# Editing an antibody against an AraC effector-binding domain protein

The target is an AraC effector-binding domain-containing protein from Vagococcus: MIIEKIQNQPFYYLRRVGAFGVENYQLMAKLKEIVENQNIMDSQTVIYGIPQVKETIDKAIYDVGFITNKQVESEELQQGELLAGDYAIIETSHTEKAVAELWQKLTTAVFYEEQGIHYDESRFIMERYRKELVENGRCEFCVPVK

The starting antibody Fv, with heavy and light chains each numbered sequentially: VH: EVQLQQSGPVLVKPGASVKISCKASGYTFTKEYAHWVRQSNGKSLEWIGRILPRDDRTSYKHNFKDKASLTVDKSSSTAYMELHSLTSEDSAVYYCAREQLDYWGQGTTLTVSS VL: QAVVTQESALTTSPGETVTLTCRSSTGAVAGGPYLNWVQEKPDHLFTGLIAGTDDLNPGVPARFSGSLIGDKAALTITGAQTEDEAIYFCALLFLRFYVFGGGTKLTVL

A model of the two together, with the target as the first chain:
Amino acid sequence: MIIEKIQNQPFYYLRRVGAFGVENYQLMAKLKEIVENQNIMDSQTVIYGIPQVKETIDKAIYDVGFITNKQVESEELQQGELLAGDYAIIETSHTEKAVAELWQKLTTAVFYEEQGIHYDESRFIMERYRKELVENGRCEFCVPVK
Amino acid sequence: EVQLQQSGPVLVKPGASVKISCKASGYTFTKEYAHWVRQSNGKSLEWIGRILPRDDRTSYKHNFKDKASLTVDKSSSTAYMELHSLTSEDSAVYYCAREQLDYWGQGTTLTVSS
Amino acid sequence: QAVVTQESALTTSPGETVTLTCRSSTGAVAGGPYLNWVQEKPDHLFTGLIAGTDDLNPGVPARFSGSLIGDKAALTITGAQTEDEAIYFCALLFLRFYVFGGGTKLTVL
Repeated sequence: MIIEKIQNQPFYYLRRVGAFGVENYQLMAKLKEIVENQNIMDSQTVIYGIPQVKETIDKAIYDVGFITNKQVESEELQQGELLAGDYAIIETSHTEKAVAELWQKLTTAVFYEEQGIHYDESRFIMERYRKELVENGRCEFCVPVK
Repeated sequence: EVQLQQSGPVLVKPGASVKISCKASGYTFTKEYAHWVRQSNGKSLEWIGRILPRDDRTSYKHNFKDKASLTVDKSSSTAYMELHSLTSEDSAVYYCAREQLDYWGQGTTLTVSS
Repeated sequence: QAVVTQESALTTSPGETVTLTCRSSTGAVAGGPYLNWVQEKPDHLFTGLIAGTDDLNPGVPARFSGSLIGDKAALTITGAQTEDEAIYFCALLFLRFYVFGGGTKLTVL
């Protein structure tokens, strides 16, 4: 586990509002089509999934997007920024089981106590998909820490 | 041995507030979320919220956000839930549980009767 | 509202294998149908059986196991005993919130 300082960067994304479900996978698939059709994917392009629950599960927000050094032109994408700060980077297998198991651990206080890190609830945990890692069946979780 | 000992049954009138206690022993109280859950009519369970004793951070199910207030006393390893503006619909058995939901208190019966 | 659905009641006999299921209305996604299983015995005796999909809590009899079957979580009792007659709840975790199923009443005859 490594602590990484993430900088504010332009973030181009699709947003879904509603209870998390199969529609989140559909949103990611749509994002990947846009990235592919505009030839945006390179070694500098990183895809993020950002589940956001503040009040209720039914009004949960799922943002799926990317950062890139290339120019982006799309009427379908919104623009924002990744929230800057320190993040604990946790690598796991890119499988439904491994991702679900890690999400469960990340909701416990015991996990953070054992790792010696302090979760920053003012920011959201992000799923991070880098091309090289995904090609090797891996993905990352960026956990905001303070 | 992990134990969660709750305060005794409470009978109150509508509009009152009550405070339910949950004394923990047998584990490190400050390092784990304490959960609160209620059971209405002996059937359905509703998660109310959680509190981390180390820094008092809380999360509430939305419909309990204005109904419940969670606090802790670290020196006595005791979690508290205060329930506000009670109505007969709040009559239930209220439980505290350890972070993993593995150990539960014995329950506190709340009766709100006009 | 996210809804967690369980069978309302199941009947089995001593020595039989029985499987209880739990499904979320939101389906399998990032964060998935990862569940805790909780047993309620008479006199409001609640005990956690499984944390997460398949991690059996310490002291829980080995006849209990957890798994995923398609988009459902499953609790299996291999060789049910009369003392397993209880109500079984699943609790679905969505980030920091739990949602409980309605509970399955297991009768062992």

All structures and binding changes here are computer predictions, not laboratory measurements.

## Step 1: heavy E to Q at position 99

Problem: Heavy E99 packs against target T108 and A109 and hydrogen-bonds to the backbone of A109 and V110. Can an amide do its job?

Solution: Computed binding goes down sharply, and the model cannot place the antibody reliably. Backbone NH groups probably favor a charged acceptor. The starting design stays.

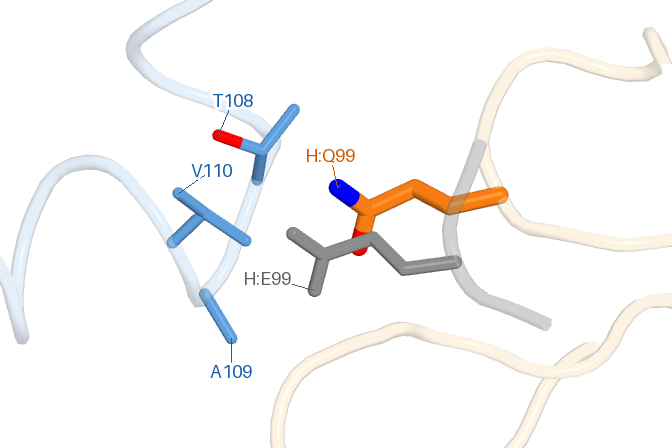
Heavy E to Q at position 99 beside target T108, A109 and V110, with the old side chain gray, the new orange and the target blue. Only one of the repeated predictions is pictured each time, with dashes for its possible hydrogen bonds; the text goes by what most predictions agree on, which may be fewer bonds.

## Step 2: heavy E to L at position 99

Problem: What if a hydrophobic side chain replaces the same glutamate against target T108 to V110?

Solution: The predicted loss is large, again with no reliable placement. Leucine's side chain accepts no hydrogen bonds, so both replacements point to a need for the carboxylate. The edit is dropped.

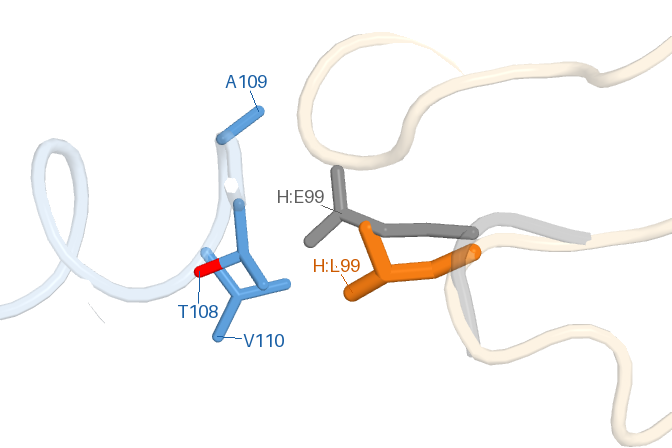
Heavy E to L at position 99, laid onto the earlier pose, near target T108, A109 and V110.

## Step 3: heavy K to R at position 31 and D to E at 55; light G to P at 31

Problem: Heavy K31 rests on target E113, heavy D55 has no lasting contact, and light G31 grazes target W103. How does this trio fare?

Solution: It is predicted to weaken binding greatly and is discarded. With no dependable pose, no single edit can be blamed.

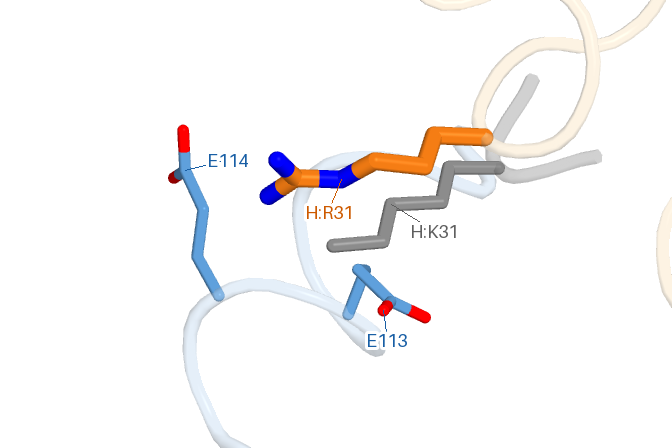
Heavy K to R at position 31 near target E113 and E114.

## Step 4: heavy R to D at position 54; light G to S at 31, L to Y at 93 and L to H at 95

Problem: Heavy R54 forms a salt bridge with target E113 and a hydrogen bond with H118. Light G31 skims target W103, light L93 meets T107, and light L95 meets V53 and W103. What follows from replacing them?

Solution: The variant is less likely to bind, by the model, and is set aside. Its pose is uncertain, but an acid facing target E113 and polar groups replacing the leucines are plausible costs.

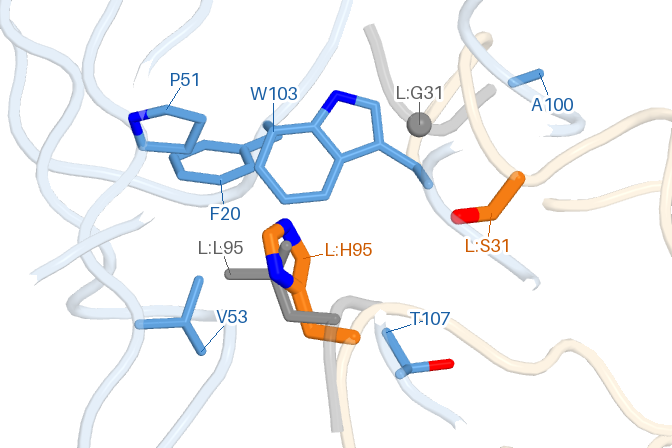
Light L to H at position 95 and G to S at 31 around target V53, W103 and T107.

## Step 5: light D to Q at position 54

Problem: Light D54, in CDR-L2, pairs with target K97 but also lies near the acidic E101. What does removing its charge do?

Solution: Computed binding goes up, making this the best design so far. Light Q54 has no steady contact, and light V29 leaves target G21. Relieving repulsion may outweigh the lost salt bridge.

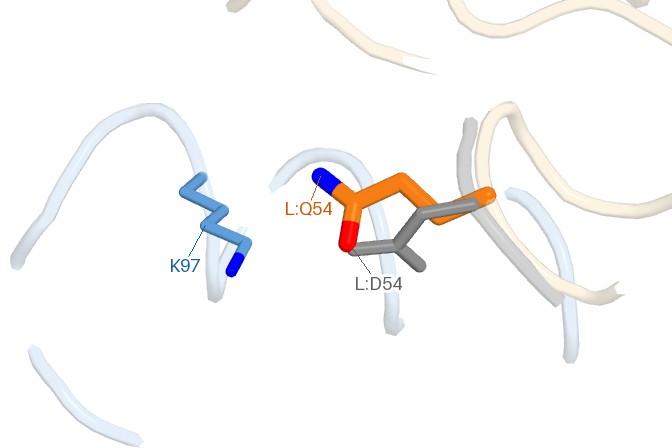
Light D to Q at position 54 near target K97.

## Step 6: heavy D to E at position 55 and R to T at 57; light Y to F at 34 and F to L at 97

Problem: Heavy D55 makes no steady contact. Heavy R57 bonds to target E121 and the Y119 backbone but sits near the positive K146. Light Y34 lies on target A100, E101 and Q104, and light F97 on V53, E55 and I57. What is the net effect?

Solution: The set is predicted to improve binding and is carried forward. Heavy E55 reaches target H118 and K146, perhaps helped by its length and the arginine's departure. Target E121 still touches heavy T57 and gains bonds from heavy Y33 and R50, the latter leaving T107. Light F34 shifts toward target W103 and T107, while light L97 covers V53 through T56. Credit cannot be divided among the edits.

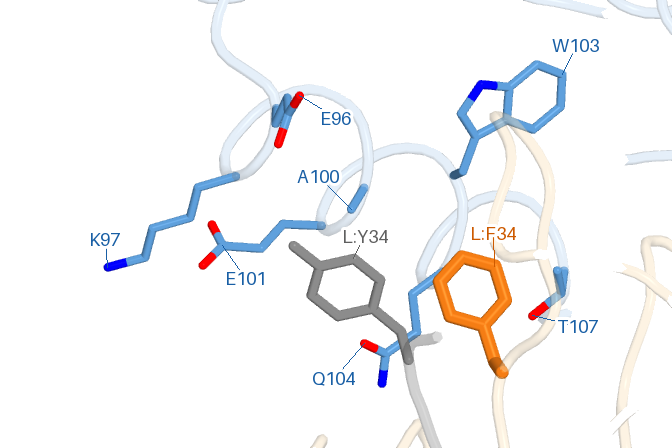
Light Y to F at position 34 beside target A100, W103, Q104 and T107.

## Step 7: light T to L at position 26, G to S at 52 and R to F at 96

Problem: Light T26 touches target A19, light G52 brushes Q104, and light R96 forms a salt bridge with E121. How do these replacements compare?

Solution: The result is a predicted loss, so the step 6 design stays. Light S52 bonds to target Q104 and light F96 packs against T107 and Y119, but light L26 sits loosely and light L97 leaves target K54 and E55. The new contacts apparently do not compensate.

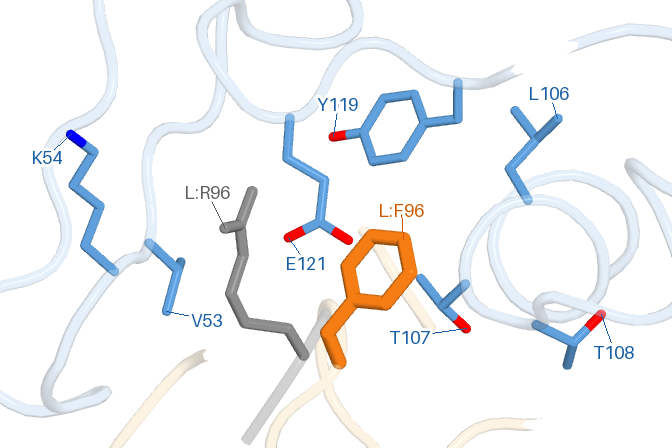
Light R to F at position 96 near target T107, Y119 and E121.

## Step 8: light R to K at position 96

Problem: Light R96 pairs with target E121. What changes with lysine?

Solution: Computed binding holds about level, and arginine stays. Light K96 rests on target K54 instead, while heavy R54 gains a bond to target H118. This particular salt bridge seems dispensable.

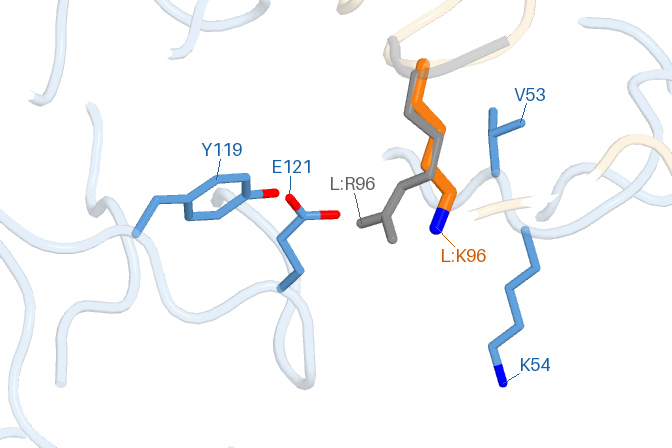
Light R to K at position 96 near target K54 and E121.

## Step 9: heavy S to N at position 59

Problem: Heavy S59, in CDR-H2, only grazes target E121. How does a longer polar side chain fare?

Solution: It is predicted to impair binding severely and is rejected. Heavy N59 does hydrogen-bond to target E121, but salt bridges vanish between heavy R50 and E121 and between heavy E55 and target K146. The new bond seems to disrupt a more valuable network.

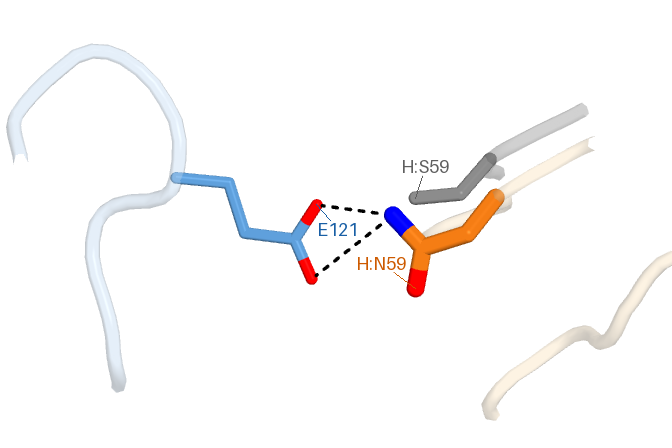
Heavy S to N at position 59 beside target E121.

## Step 10: heavy R to G at position 50

Problem: Heavy R50 forms a salt bridge with target E121. What happens without its side chain?

Solution: Computed binding goes down steeply, leaving no trustworthy pose. The arginine probably anchors this acid, and it is retained.

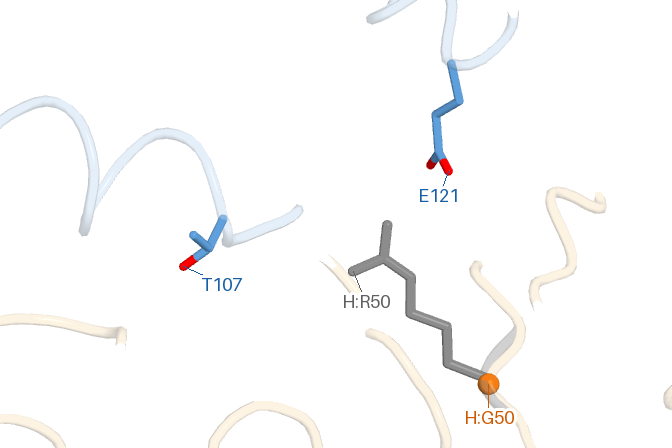
Heavy R to G at position 50, laid onto the earlier pose, near target T107 and E121.

## Step 11: heavy K to D at position 31; light V to S at 29 and L to Y at 93

Problem: Heavy K31 pairs with target E113, light V29 nestles against F20, G21 and Y25, and light L93 touches T107. What do these edits yield?

Solution: A large predicted loss rules them out. Heavy D31 puts like charges together at target E113, and light S29 only brushes Y25. Either could be costly. Light Y93 keeps its contact with T107.

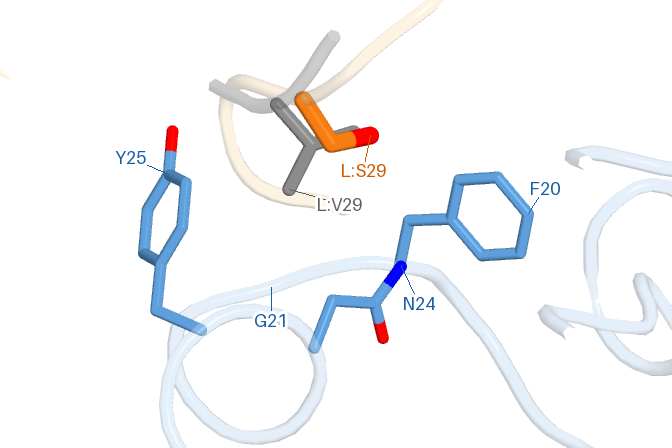
Light V to S at position 29 near target F20, G21 and Y25.

## Step 12: heavy E to Y at position 32

Problem: Heavy E32, in CDR-H1, lies against target V110. How does an aromatic ring compare?

Solution: The edit is predicted to strengthen binding, giving a new best design so far. Heavy Y32 keeps that contact, heavy Q100 gains target T108, and heavy L52 loses A109. A ring probably suits the nonpolar valine better than a charge does.

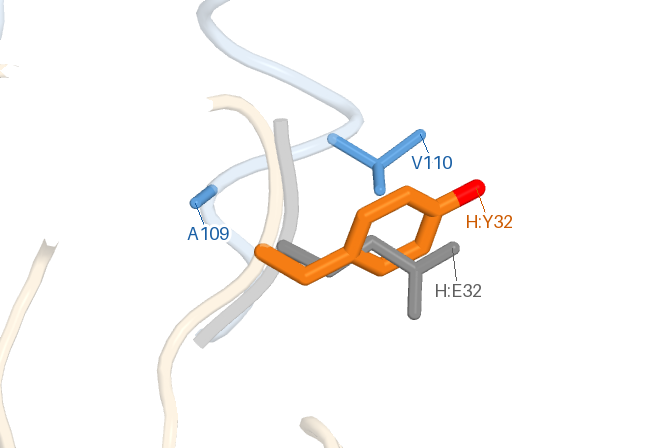
Heavy E to Y at position 32 beside target A109 and V110.

## Step 13: heavy R to E at position 50; light T to Y at 26 and D to N at 55

Problem: Heavy R50 pairs with target E121, light T26 touches A19, and light D55 hydrogen-bonds to Q104. How does this combination do?

Solution: The model finds it far less likely to bind, so the step 12 design stays. Light Y26 spreads onto target F20 and I57, but light N55 loses its bond, and heavy E50 and Y33 both lose target E121. Given step 10, removing the arginine is the likeliest cause.

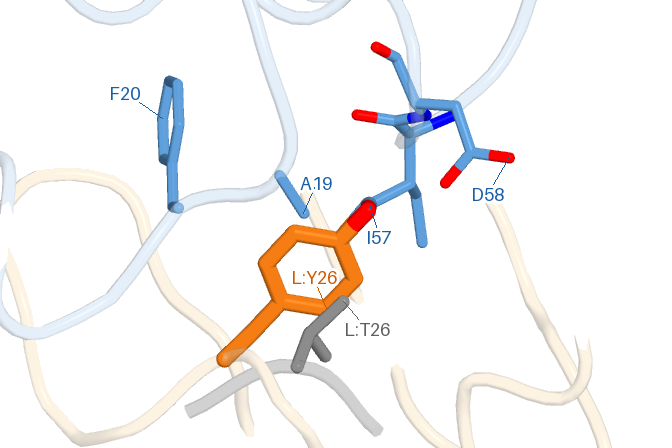
Light T to Y at position 26 near target A19, F20 and I57.

## Step 14: light G to E at position 27, V to L at 29, G to N at 31 and R to N at 96

Problem: Light G27 shares a backbone hydrogen bond with target F20, and light V29 packs on F20, G21, N24 and Y25. Light G31 grazes target W103, and light R96 loosely meets V53, E121 and their neighbors. What comes of editing them together?

Solution: Computed binding goes down markedly, and none is kept. Light E27 preserves the backbone bond but nears the acidic target E23. Light L29 and N31 lack steady contacts, and light N96 remains loose. Repulsion and lost packing may both contribute.

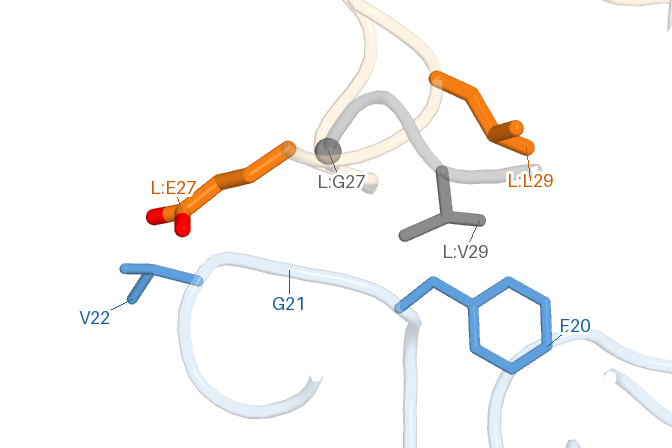
Light V to L at position 29 and G to E at 27 near target F20, G21 and V22, with the old binder laid onto the new pose.

## Step 15: heavy A to M at position 34; light A to T at 30 and G to P at 31

Problem: Heavy A34 has no steady target contact, light A30 rests on target W103, and light G31 just reaches it. What does added bulk do?

Solution: It brings a predicted gain, and all three edits are kept. Light P31 packs against target F20, P51 and W103, light T30 adds a backbone hydrogen bond to Y25, and light V29 gains V22. Heavy M34 stays off the interface. CDR-L1 plausibly fits this nonpolar patch better, though no edit is isolated. Step 3 also included the proline, so context appears to matter.

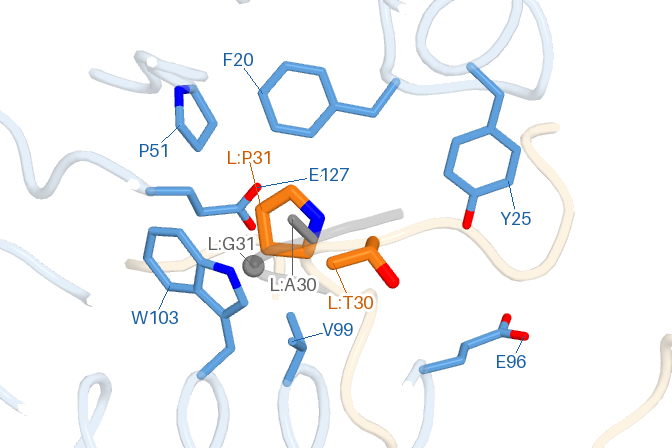
Light A to T at position 30 and G to P at 31 among target F20, Y25, P51 and W103.

## Step 16: light T to H at position 30

Problem: Light T30 touches target W103 and bonds to Y25 through its backbone. What does histidine change?

Solution: Computed binding is essentially unchanged, so threonine stays. Light H30 keeps the backbone bond, packs on target Y25 and bonds to E127, but leaves W103, while light V29 loses Y25. These shifts may cancel.

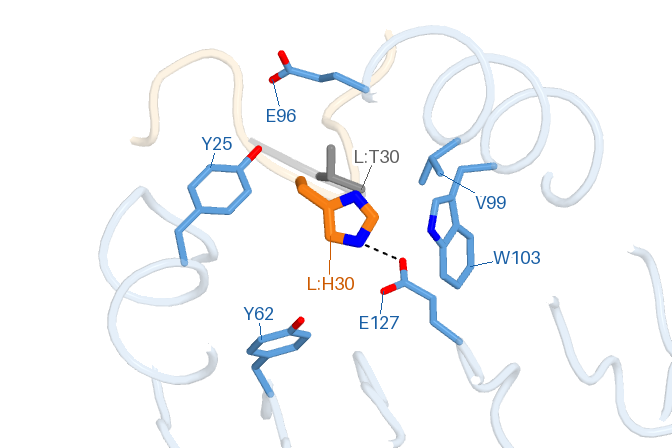
Light T to H at position 30 near target Y25, W103 and E127.

## What the predictions favor

The best design overall, from step 15, is predicted to bind far better than the start: VH: EVQLQQSGPVLVKPGASVKISCKASGYTFTKYYMHWVRQSNGKSLEWIGRILPREDTTSYKHNFKDKASLTVDKSSSTAYMELHSLTSEDSAVYYCAREQLDYWGQGTTLTVSS VL: QAVVTQESALTTSPGETVTLTCRSSTGAVTPGPFLNWVQEKPDHLFTGLIAGTQDLNPGVPARFSGSLIGDKAALTITGAQTEDEAIYFCALLFLRLYVFGGGTKLTVL

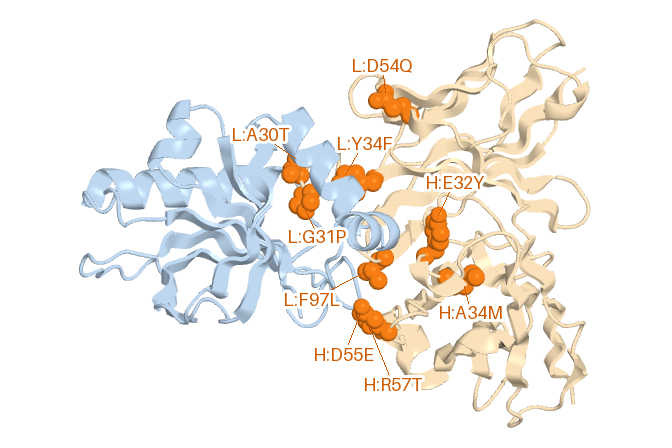
The final complex, with the target pale blue, the antibody pale orange and changed side chains as orange spheres.

The clearest predicted needs are glutamate at heavy 99 for the target's A109 and V110 backbone, and arginine at heavy 50 for target E121. Tyrosine is favored at heavy 32, against target V110, and a neutral side chain at light 54.

Evidence from grouped edits is less certain. It favors positive residues at heavy 31 and 54 facing target E113, and glutamate at heavy 55, with threonine at 57, near target K146. Nonpolar light V29, P31, F34, L95 and L97 cover the surface around target F20, V53 and W103. Light 30 tolerates histidine, and light 96 lysine.

The predictions discourage acids facing target E23, E101 or E113, replacing light V29 with serine or leucine, and adding a hydrogen bond, as heavy N59 does, at the expense of the salt bridges to target E121 and K146.